# Fitting a nanobody to a DUF5071 protein

How can a binder cover nonpolar side chains while accommodating the charges around them? This site on a DUF5071 domain-containing protein from Paenibacillus poses that problem: its helices set proline, leucine and isoleucine among acidic and basic groups that are costly to take out of water.

Target sequence: MNLRGYLPKDKMDLEGVAHLKTLSSNELIPLIPDLIEWLQDINWPVASELSKLLMPMEDELIPHIKEIVNSNDSQWKYCILSNLVRNFTTRNKVRLKDELMRLSNNPNNEDIKEEIDNLAKEILNSMD

Starting nanobody (VHH): EVQLVESGGGLVQAGGSLRLSCVASGITSLSEYMAWYRQPPGNERDWVATIRGDRTYYADSVKGRFTVSRDNAKNTLYLQMNSLEPEDTATYYCWDVDYRIWGQGTLVTVSS

Structure prediction before any mutation:
């Protein structure tokens, strides 16, 4: 089975996520762009389990997170910040400092509705 | 049998450039998902870049300096490395996600 065959079939596919846990980090890293699309809605059952799966790969997540937080998808930003970035080491939170400051200081209307500015402030305050 | 062969490594001065090639054989076209990794001396392999169809992704340490690309007619993946630093010294490997195979690696040494 090629590696793409391990991707979740739908938002309810927790058994698929369990199969992903058998893969090595080197096998998971190229799949990150596909995996993190399942974090578009924090209420999807797979979102929590995939977040746990991805947490050990903080360094490799950073470039993808930067792309997402610069997008217009505020629900995706919320899930990424809440389930991943909030739990990062301080070292890796600092790598996102410019993005977090922008979200805190210059949120768009949709970001405000989704409380992205407040969450970004919370994460910035935790870096002390 | 699918095989990947990297080439283009060598000794280069800091600030210099190199282009690495990864030639795939045993297939009619490159896999849609390909990646570059590097292994610094005495360390584990680190992810460098991924190409996923038309999309590319880079580790923070190389973003803006390295560019991954492909030439499907030649079944070849490239890594253009600019503004090289001594910290870029490593053996560079290509990785085919679909076939789950590594190349043999090509050594890049960046002198200060």
């Amino acid at each position: 089975m090629n590696l793409r065959g391990y991707l979740p079939k739908d938002k309810m596919d927790l058994e698929g996520v369990a199969h992903l846990k058998t893969l090595s980090s080197n096998e998971l890293i190229p799949l990150i762009p596909d995996l993190i699309e399942w974090l578009q809605d924090i209420n999807w059952p797979v979102a929590s389990e995939l977040s746990k799966l991805l947490m050990p790969m903080e360094d490799e997540l950073i470039p993808h997170i930067k792309e997402i937080v610069n997008s217009n998808d505020s629900q995706w930003k919320y899930c990424i910040l809440s389930n991943l970035v909030r739990n990062f080491t301080t070292r890796n939170k600092v790598r996102l400092k410019d993005e977090l400051m922008r979200l805190s200081n210059n949120p768009n209307n949709e970001d405000i509705k989704e409380e992205i500015d407040n969450l970004a402030k919370e994460i910035l305050n935790s870096m002390d | 049998e699918v095989q990947l062969v990297e080439s283009g490594g060598g000794l280069v001065q800091a600030g210099g450039s190199l282009r690495l090639s990864c030639v795939a054989s045993g297939i009619t076209s490159l896999s849609e998902y390909m990646a570059w990794y590097r292994q610094p001396p005495g360390n584990e392999r680190d992810w460098v870049a991924t190409i996923r169809g038309d999309r590319t992704y880079y580790a923070d340490s190389v973003k803006g300096r390295f560019t991954v690309s492909r030439d499907n007619a030649k079944n070849t993946l490239y890594l253009q490395m600019n503004s090289l630093e001594p910290e870029d010294t490593a053996t560079y490997y290509c990785w085919d996600v679909d076939y789950r195979i590594w190349g043999q690696g090509t050594l890049v040494t960046v002198s200060s």

All structures and outcomes here are computed predictions, with no assay behind them. Numbering is sequential along each chain rather than by an antibody scheme. Each candidate changes the reference, meaning the best binder so far, and is compared with it.

## Arg52Tyr

Is Arg52Tyr favourable or unfavourable for predicted binding?

Result: Strongly unfavourable. In the binder's CDR2 loop, Arg52 rests against target Pro33 and forms salt bridges with target Asp34 and Glu37. With tyrosine, no reliable pose emerges. A rigid, bulky ring may be a poor fit beside these acids.

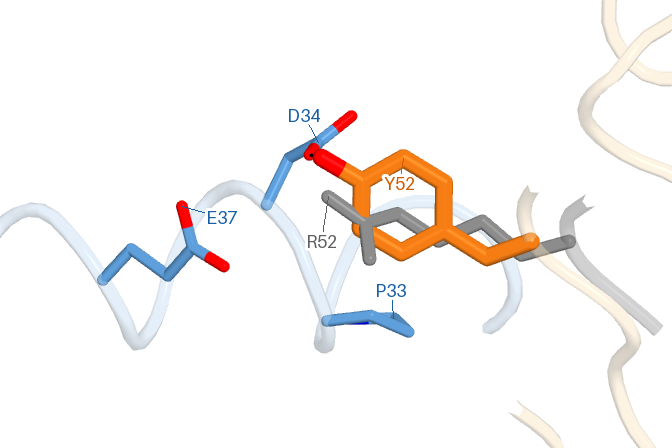
Arg52Tyr near target Pro33, Asp34 and Glu37, with the old side chain gray, the new one orange and target residues blue. Throughout, dashed lines are the polar contacts of just the one model drawn; the description keeps to bonds found in a majority of the models.

## Arg100Tyr

Is it true that Arg100Tyr would leave binding unaffected?

Result: No, binding is predicted to drop. Arg100 in CDR3 lies against target Leu3 and pairs with target Glu27. Tyrosine offers nonpolar surface but no positive charge, a plausible cause, although the candidate's placement is uncertain.

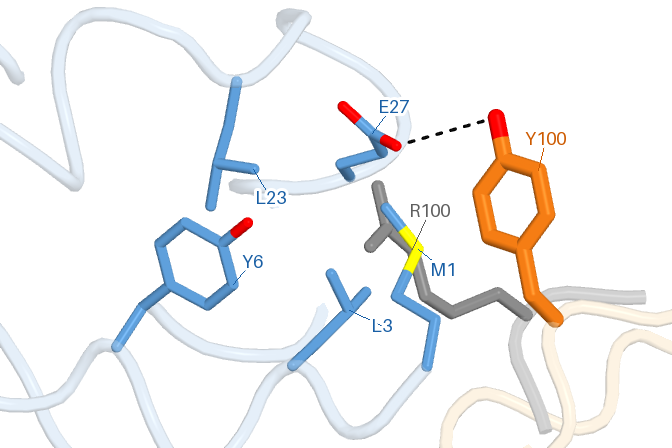
Arg100Tyr beside target Leu3 and Glu27.

## Tyr33Trp

Is the Tyr33Trp candidate a stronger binder than the reference?

Result: Yes, it is predicted to be stronger and becomes the reference. Tyr33 in CDR1 contacts target Arg4, Leu31 and Asp34, hydrogen-bonding to the last. Tryptophan gives up Asp34, keeps the others and reaches target Pro30, suggesting that broader nonpolar coverage outweighs the hydrogen bond.

Elsewhere, binder Arg100 gains a hydrogen bond to the target's Met1 backbone, and binder Thr50 leaves Pro30. Binder Arg52 loses target Pro33 and now sits near the like-charged Arg4.

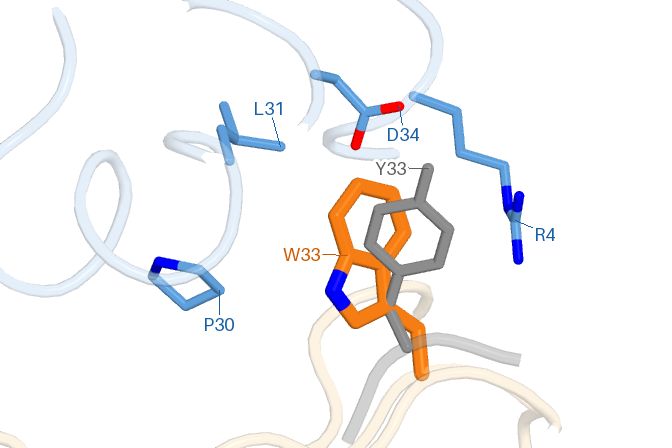
Tyr33Trp among target Arg4, Pro30, Leu31 and Asp34.

## Glu32Trp and Trp33Ile

Do Glu32Trp and Trp33Ile make a weaker or stronger partner for the target?

Result: Apparently neither, by prediction, so the reference stays. In CDR1, Trp32 replaces a salt bridge to target Arg4 with packing, while Ile33 keeps target Arg4 and Pro30 but misses Leu31. The shifts at binder Thr50, Arg52 and Arg100 that accompany Tyr33Trp reverse, so gains and losses may cancel.

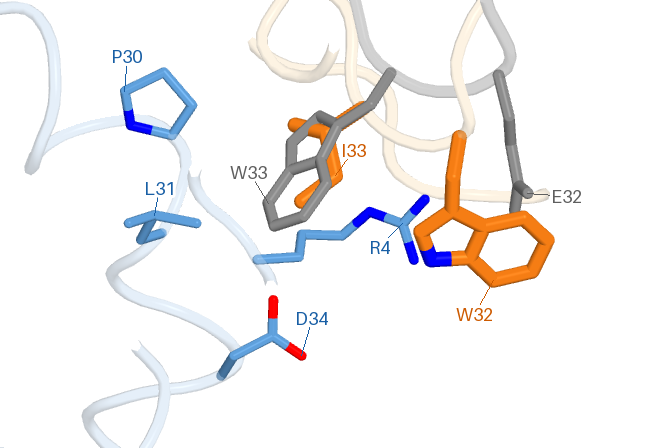
Glu32Trp and Trp33Ile near target Arg4, Pro30 and Leu31.

## Val97Leu

If I introduce Val97Leu, does binding go down?

Result: Yes, predicted binding drops. Either side chain at this CDR3 position touches target Leu3 and Pro30, but with leucine, binder Trp33 loses Pro30. The longer chain may disturb that packing, at a cost not repaid by binder Arg52 separating from target Arg4.

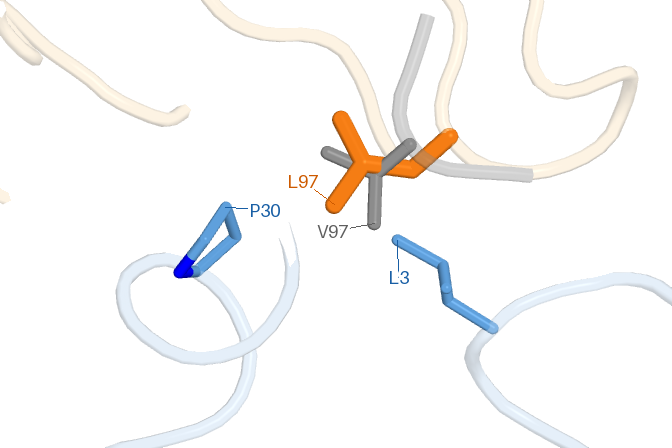
Val97Leu beside target Leu3 and Pro30.

## Arg52Asn

How does the Arg52Asn candidate bind compared with the reference?

Result: It is modelled to bind more tightly, and the change is kept. Binder Arg52 pairs with target Asp34 but lies close to the positive target Arg4. Asparagine only grazes both, and binder Thr50 regains target Pro30. A small neutral residue probably relieves repulsion without tyrosine's bulk.

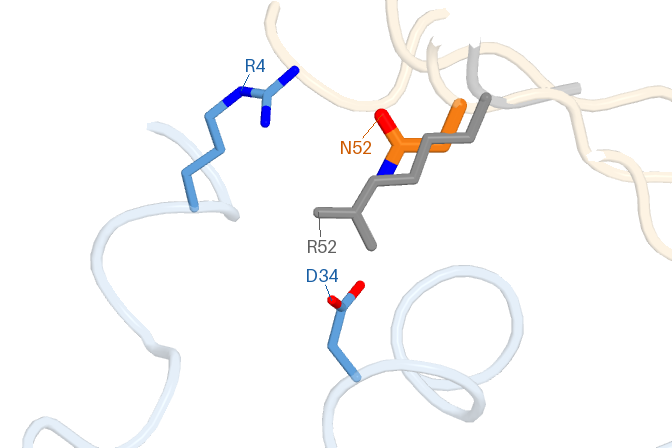
Arg52Asn near target Arg4 and Asp34.

## Glu32Asp and Tyr57Phe

Are Glu32Asp and Tyr57Phe together favourable or unfavourable for binding?

Result: Favourable in the prediction, and both carry forward. Binder Glu32 now hardly reaches target Arg4, and the same holds for aspartate. In CDR2, Phe57 sheds tyrosine's hydroxyl but still lies on target Pro33 and His64. These unchanged contacts do not explain the gain, and neither change can be credited alone.

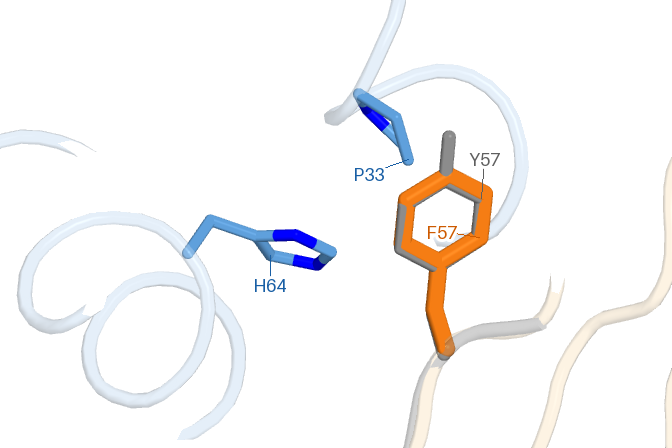
Tyr57Phe beside target Pro33 and His64.

## Ala35Leu

Would Ala35Leu leave binding unaffected?

Result: No, predicted binding falls sharply. Ala35 in CDR1 just brushes target Pro30, and the leucine candidate has no dependable pose. There may be room here for little more than a methyl group.

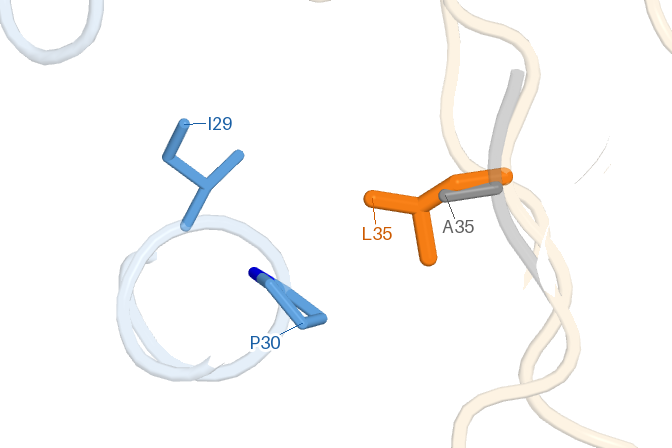
Ala35Leu near target Ile29 and Pro30.

## Arg55Lys

Does Arg55Lys give a stronger binder than the reference?

Result: No, a much weaker one is predicted. Arg55 in CDR2, paired with target Glu67 in the starting design, bridges to target Asp34 in the reference. Lysine keeps the charge but makes no lasting target contact, so arginine's reach and forked hydrogen-bonding tip probably matter.

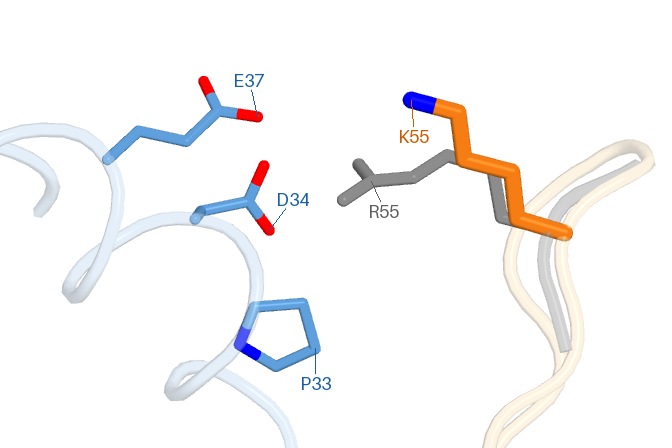
Arg55Lys near target Pro33, Asp34 and Glu37.

## Arg100Met

Is the Arg100Met candidate a weaker or stronger partner?

Result: Much weaker, the prediction suggests. Methionine preserves packing against target Leu3 but loses the salt bridge to target Glu27. Binder Lys63 also parts from target Glu67, and binder Trp102 from target Asn26. Nonpolar contact alone seems insufficient here.

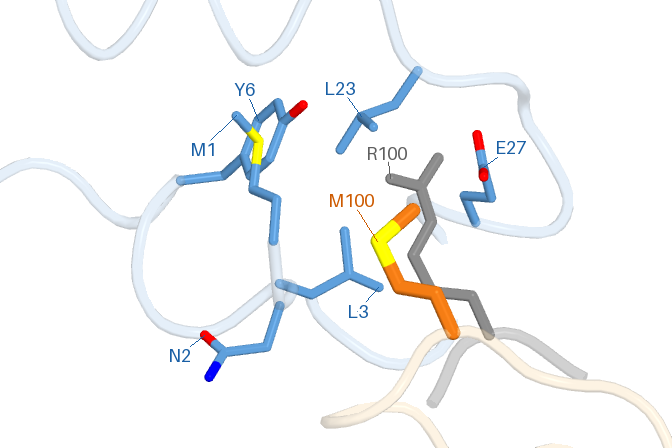
Arg100Met beside target Leu3 and Glu27.

## Thr50Ile and Asp98Arg

If I introduce Thr50Ile and Asp98Arg, does binding go down?

Result: Yes, computed binding drops steeply, and the nanobody sits differently. Ile50 in CDR2 adds target Ile29 to threonine's contact with Pro30. In CDR3, Asp98's salt bridge to target Arg4 disappears, and Arg98 lies against target Glu67 instead. Charge reversal opposite Arg4 could drive the move, though it is not tested alone.

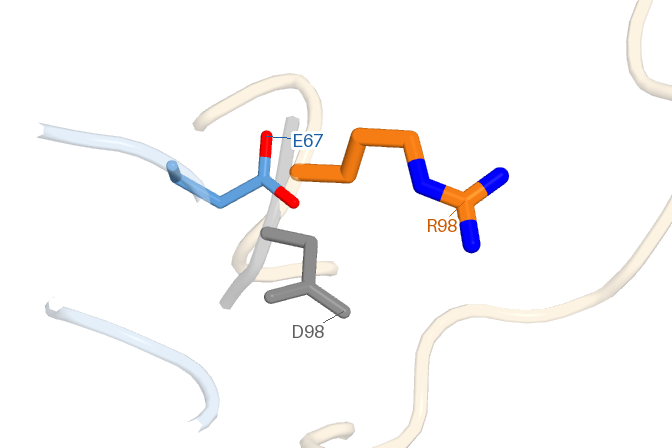
Asp98Arg and target Glu67, with the old binder laid onto the new pose.

## Trp33Ile and Arg100Met

How does binding with Trp33Ile and Arg100Met compare with the reference?

Result: It is predicted to be far weaker. Binder Ile33 loses target Leu31, and binder Met100 loses target Glu27. Salt bridges from binder Arg55, Asp60 and Lys63 to target Asp34, Lys66 and Glu67, respectively, also vanish, and new contacts at target Pro30 and Asn26 do not compensate. Arg100Met is very costly by itself, so isoleucine's share is unclear.

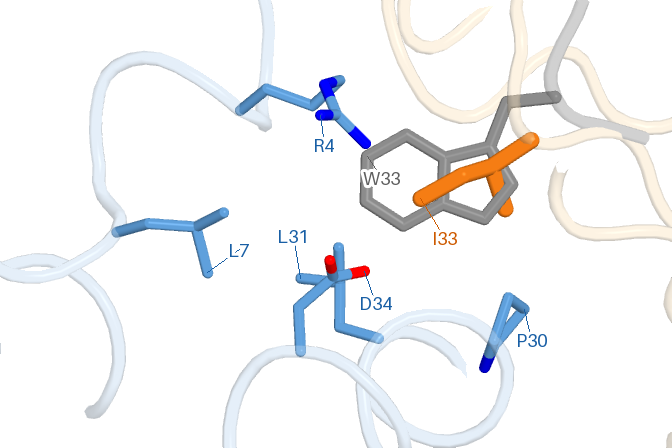
Trp33Ile near target Arg4, Pro30 and Leu31.

## Asp98Trp and Arg100Val

Is combining Asp98Trp with Arg100Val favourable or unfavourable?

Result: Very unfavourable for predicted binding. The original CDR3 residues pair with target Arg4 and Glu27, respectively, and neither replacement can form a salt bridge. Losing both charges may be why the candidate cannot be placed with confidence.

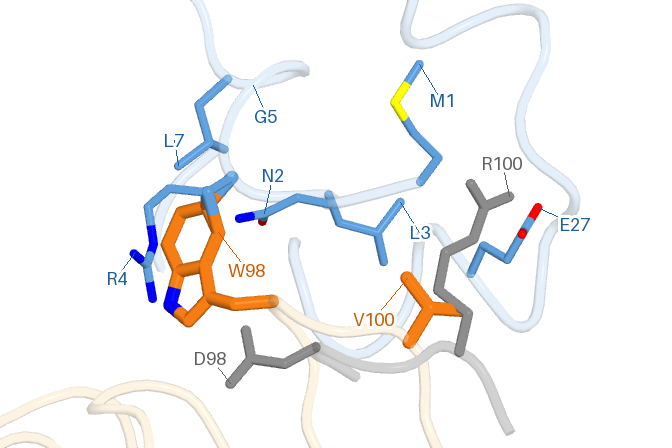
Asp98Trp and Arg100Val near target Leu3, Arg4 and Glu27.

## Arg100His

Is it true that Arg100His would make no difference to binding?

Result: No, a large drop is expected. Histidine touches and hydrogen-bonds to target Glu27, but lacks arginine's salt bridge and its contact with target Leu3. Although the binder gains contacts at target Leu7 and Asn26, its framework loses those with target Glu60, Lys66 and Glu67. A short, mostly neutral ring seems unable to replace a long cation.

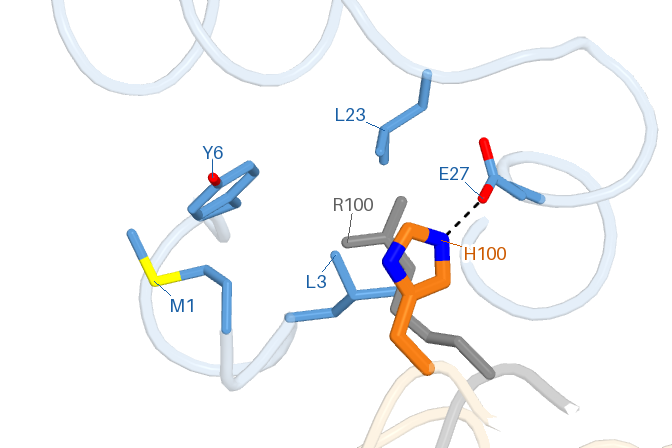
Arg100His beside target Leu3 and Glu27.

## Tyr58Leu and Asp98Trp

Is the candidate with Tyr58Leu and Asp98Trp stronger than the reference?

Result: No, it is computed to be far weaker. Position 58 in CDR2 only skims target Pro63 with either residue. Binder Trp98 rests on target Asn2 in place of the salt bridge to Arg4, and binder Lys63 loses target Glu67. The missing charge pairs are a likely cause, but Tyr58Leu may contribute.

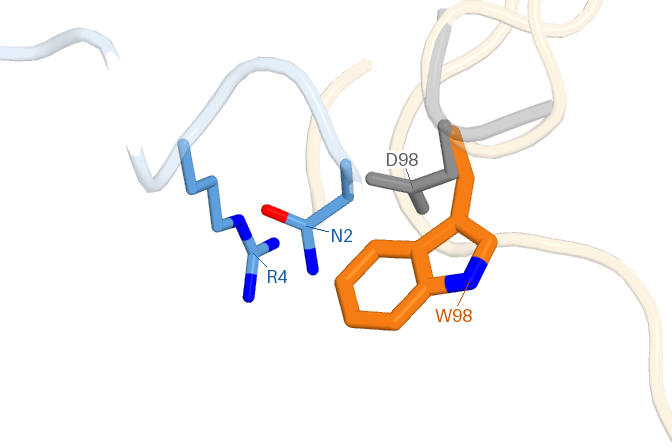
Asp98Trp near target Asn2 and Arg4.

## Asn52Gln

Does Asn52Gln make a weaker or stronger partner?

Result: Apparently neither in the model, so Asn52 stays. The longer glutamine hydrogen-bonds to target Asp34, which asparagine scarcely reaches, and binder Asp32 gains a salt bridge to target Arg4. Such polar contacts may only repay the cost of displacing water.

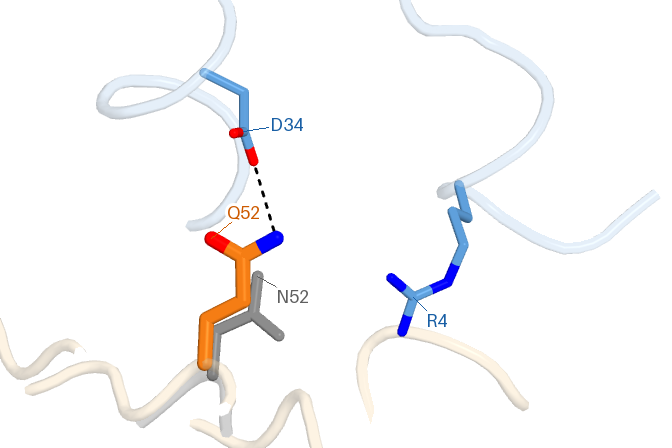
Asn52Gln near target Arg4 and Asp34.

## Arg55Trp and Phe57Val

If I introduce Arg55Trp and Phe57Val, does binding go down?

Result: Yes, predicted binding drops greatly, with no trustworthy pose. Tryptophan cannot reproduce binder Arg55's salt bridge to target Asp34, and valine offers less surface than binder Phe57 lays over target Pro33 and His64. Either loss, or both, could be responsible.

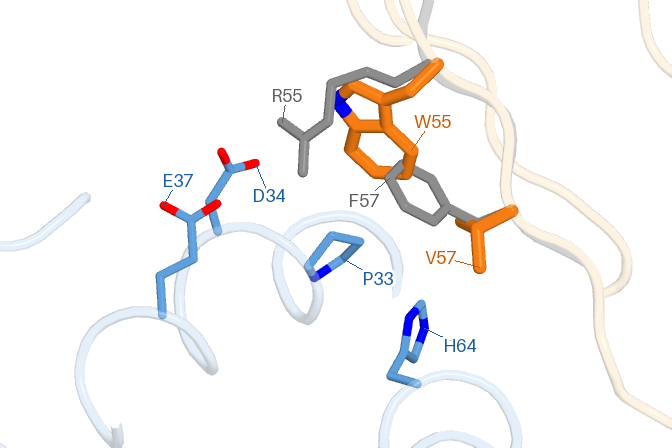
Arg55Trp and Phe57Val laid onto the earlier design's pose, near target Pro33, Asp34 and His64.

## Thr50Leu

How does the Thr50Leu candidate bind relative to the reference?

Result: Far more weakly, as modelled. Binder Thr50 sits against target Pro30, whereas leucine leaves the pose unresolved. As at binder positions 35 and 97, added bulk near this proline may cause crowding.

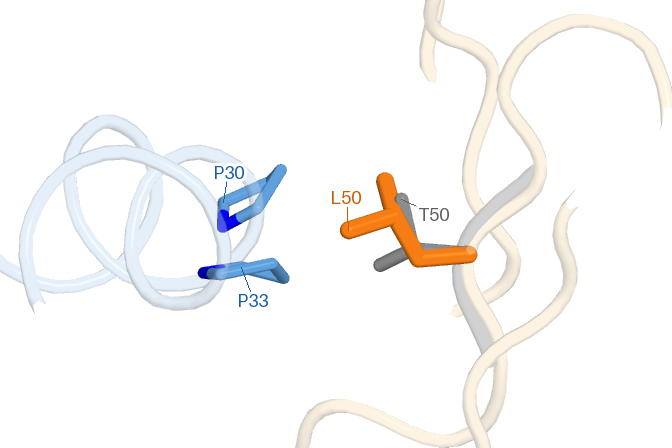
Thr50Leu laid onto the earlier design's pose, near target Pro30 and Pro33.

## Phe57Trp and Arg100Lys

Are Phe57Trp and Arg100Lys together favourable or unfavourable?

Result: Highly unfavourable for predicted binding, and no convincing pose is found. The larger ring may not fit where binder Phe57 meets target Pro33 and His64, or lysine may not span target Leu3 and Glu27 as binder Arg100 does. The two effects cannot be separated.

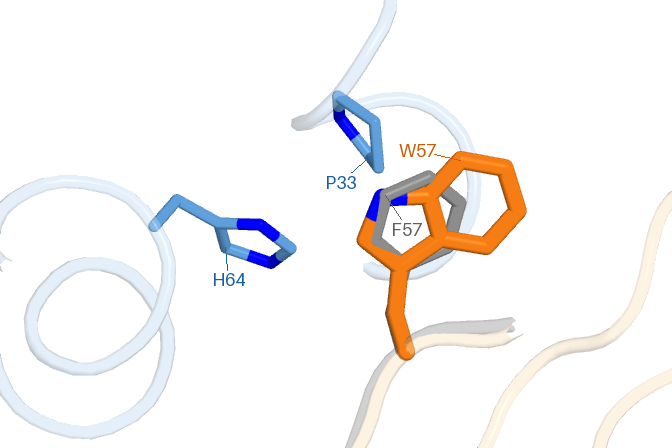
Phe57Trp laid onto the earlier design's pose, near target Pro33 and His64.

## Which design comes out best?

The best design carries Glu32Asp, Tyr33Trp, Arg52Asn and Tyr57Phe. It is predicted to bind far better than the starting nanobody, with a confidently modelled interface.

Final sequence: EVQLVESGGGLVQAGGSLRLSCVASGITSLSDWMAWYRQPPGNERDWVATINGDRTFYADSVKGRFTVSRDNAKNTLYLQMNSLEPEDTATYYCWDVDYRIWGQGTLVTVSS

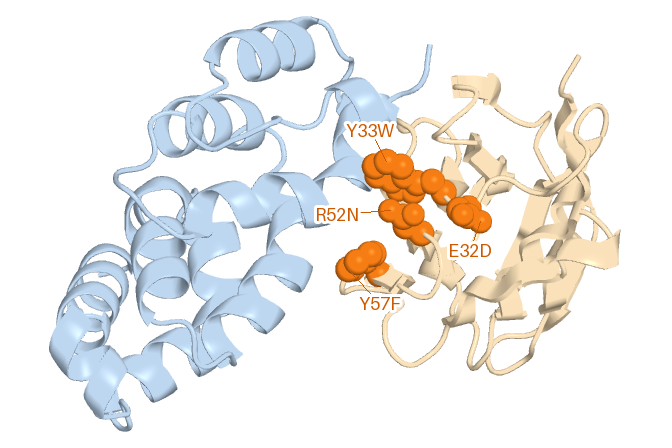
The final complex, with the target pale blue, the binder pale orange and the side chains that differ from the start as orange spheres.

## What does this target want from a binder?

The predictions favour close packing around the target's prolines. Binder Trp33 covers target Arg4, Pro30 and Leu31, while binder Phe57 covers target Pro33 and His64. Compact residues suit the space around Pro30: binder Ala35, Thr50 and Val97 each fare better than leucine. The binder's framework extends this surface, with Tyr37 and Trp102 on target Asn26, and Trp47 on target Ile29, Glu60 and Pro63, though no candidate tests these positions.

Around that packing, the predictions favour matched charges: binder Arg55 with target Asp34, binder Arg100 with target Glu27 and, judging only from combined changes, binder Asp98 with target Arg4. Framework Asp60 adds salt bridges to target Lys66 and Arg95, and framework Lys63 to target Glu67. Binder position 52, near both target Arg4 and Asp34, does best with a neutral amide.

The changes to avoid, on these predictions, are extra bulk at binder positions 35, 50 and 97, arginine or tyrosine at 52, replacement of Arg55 or Arg100, and probably loss of the acid at 98.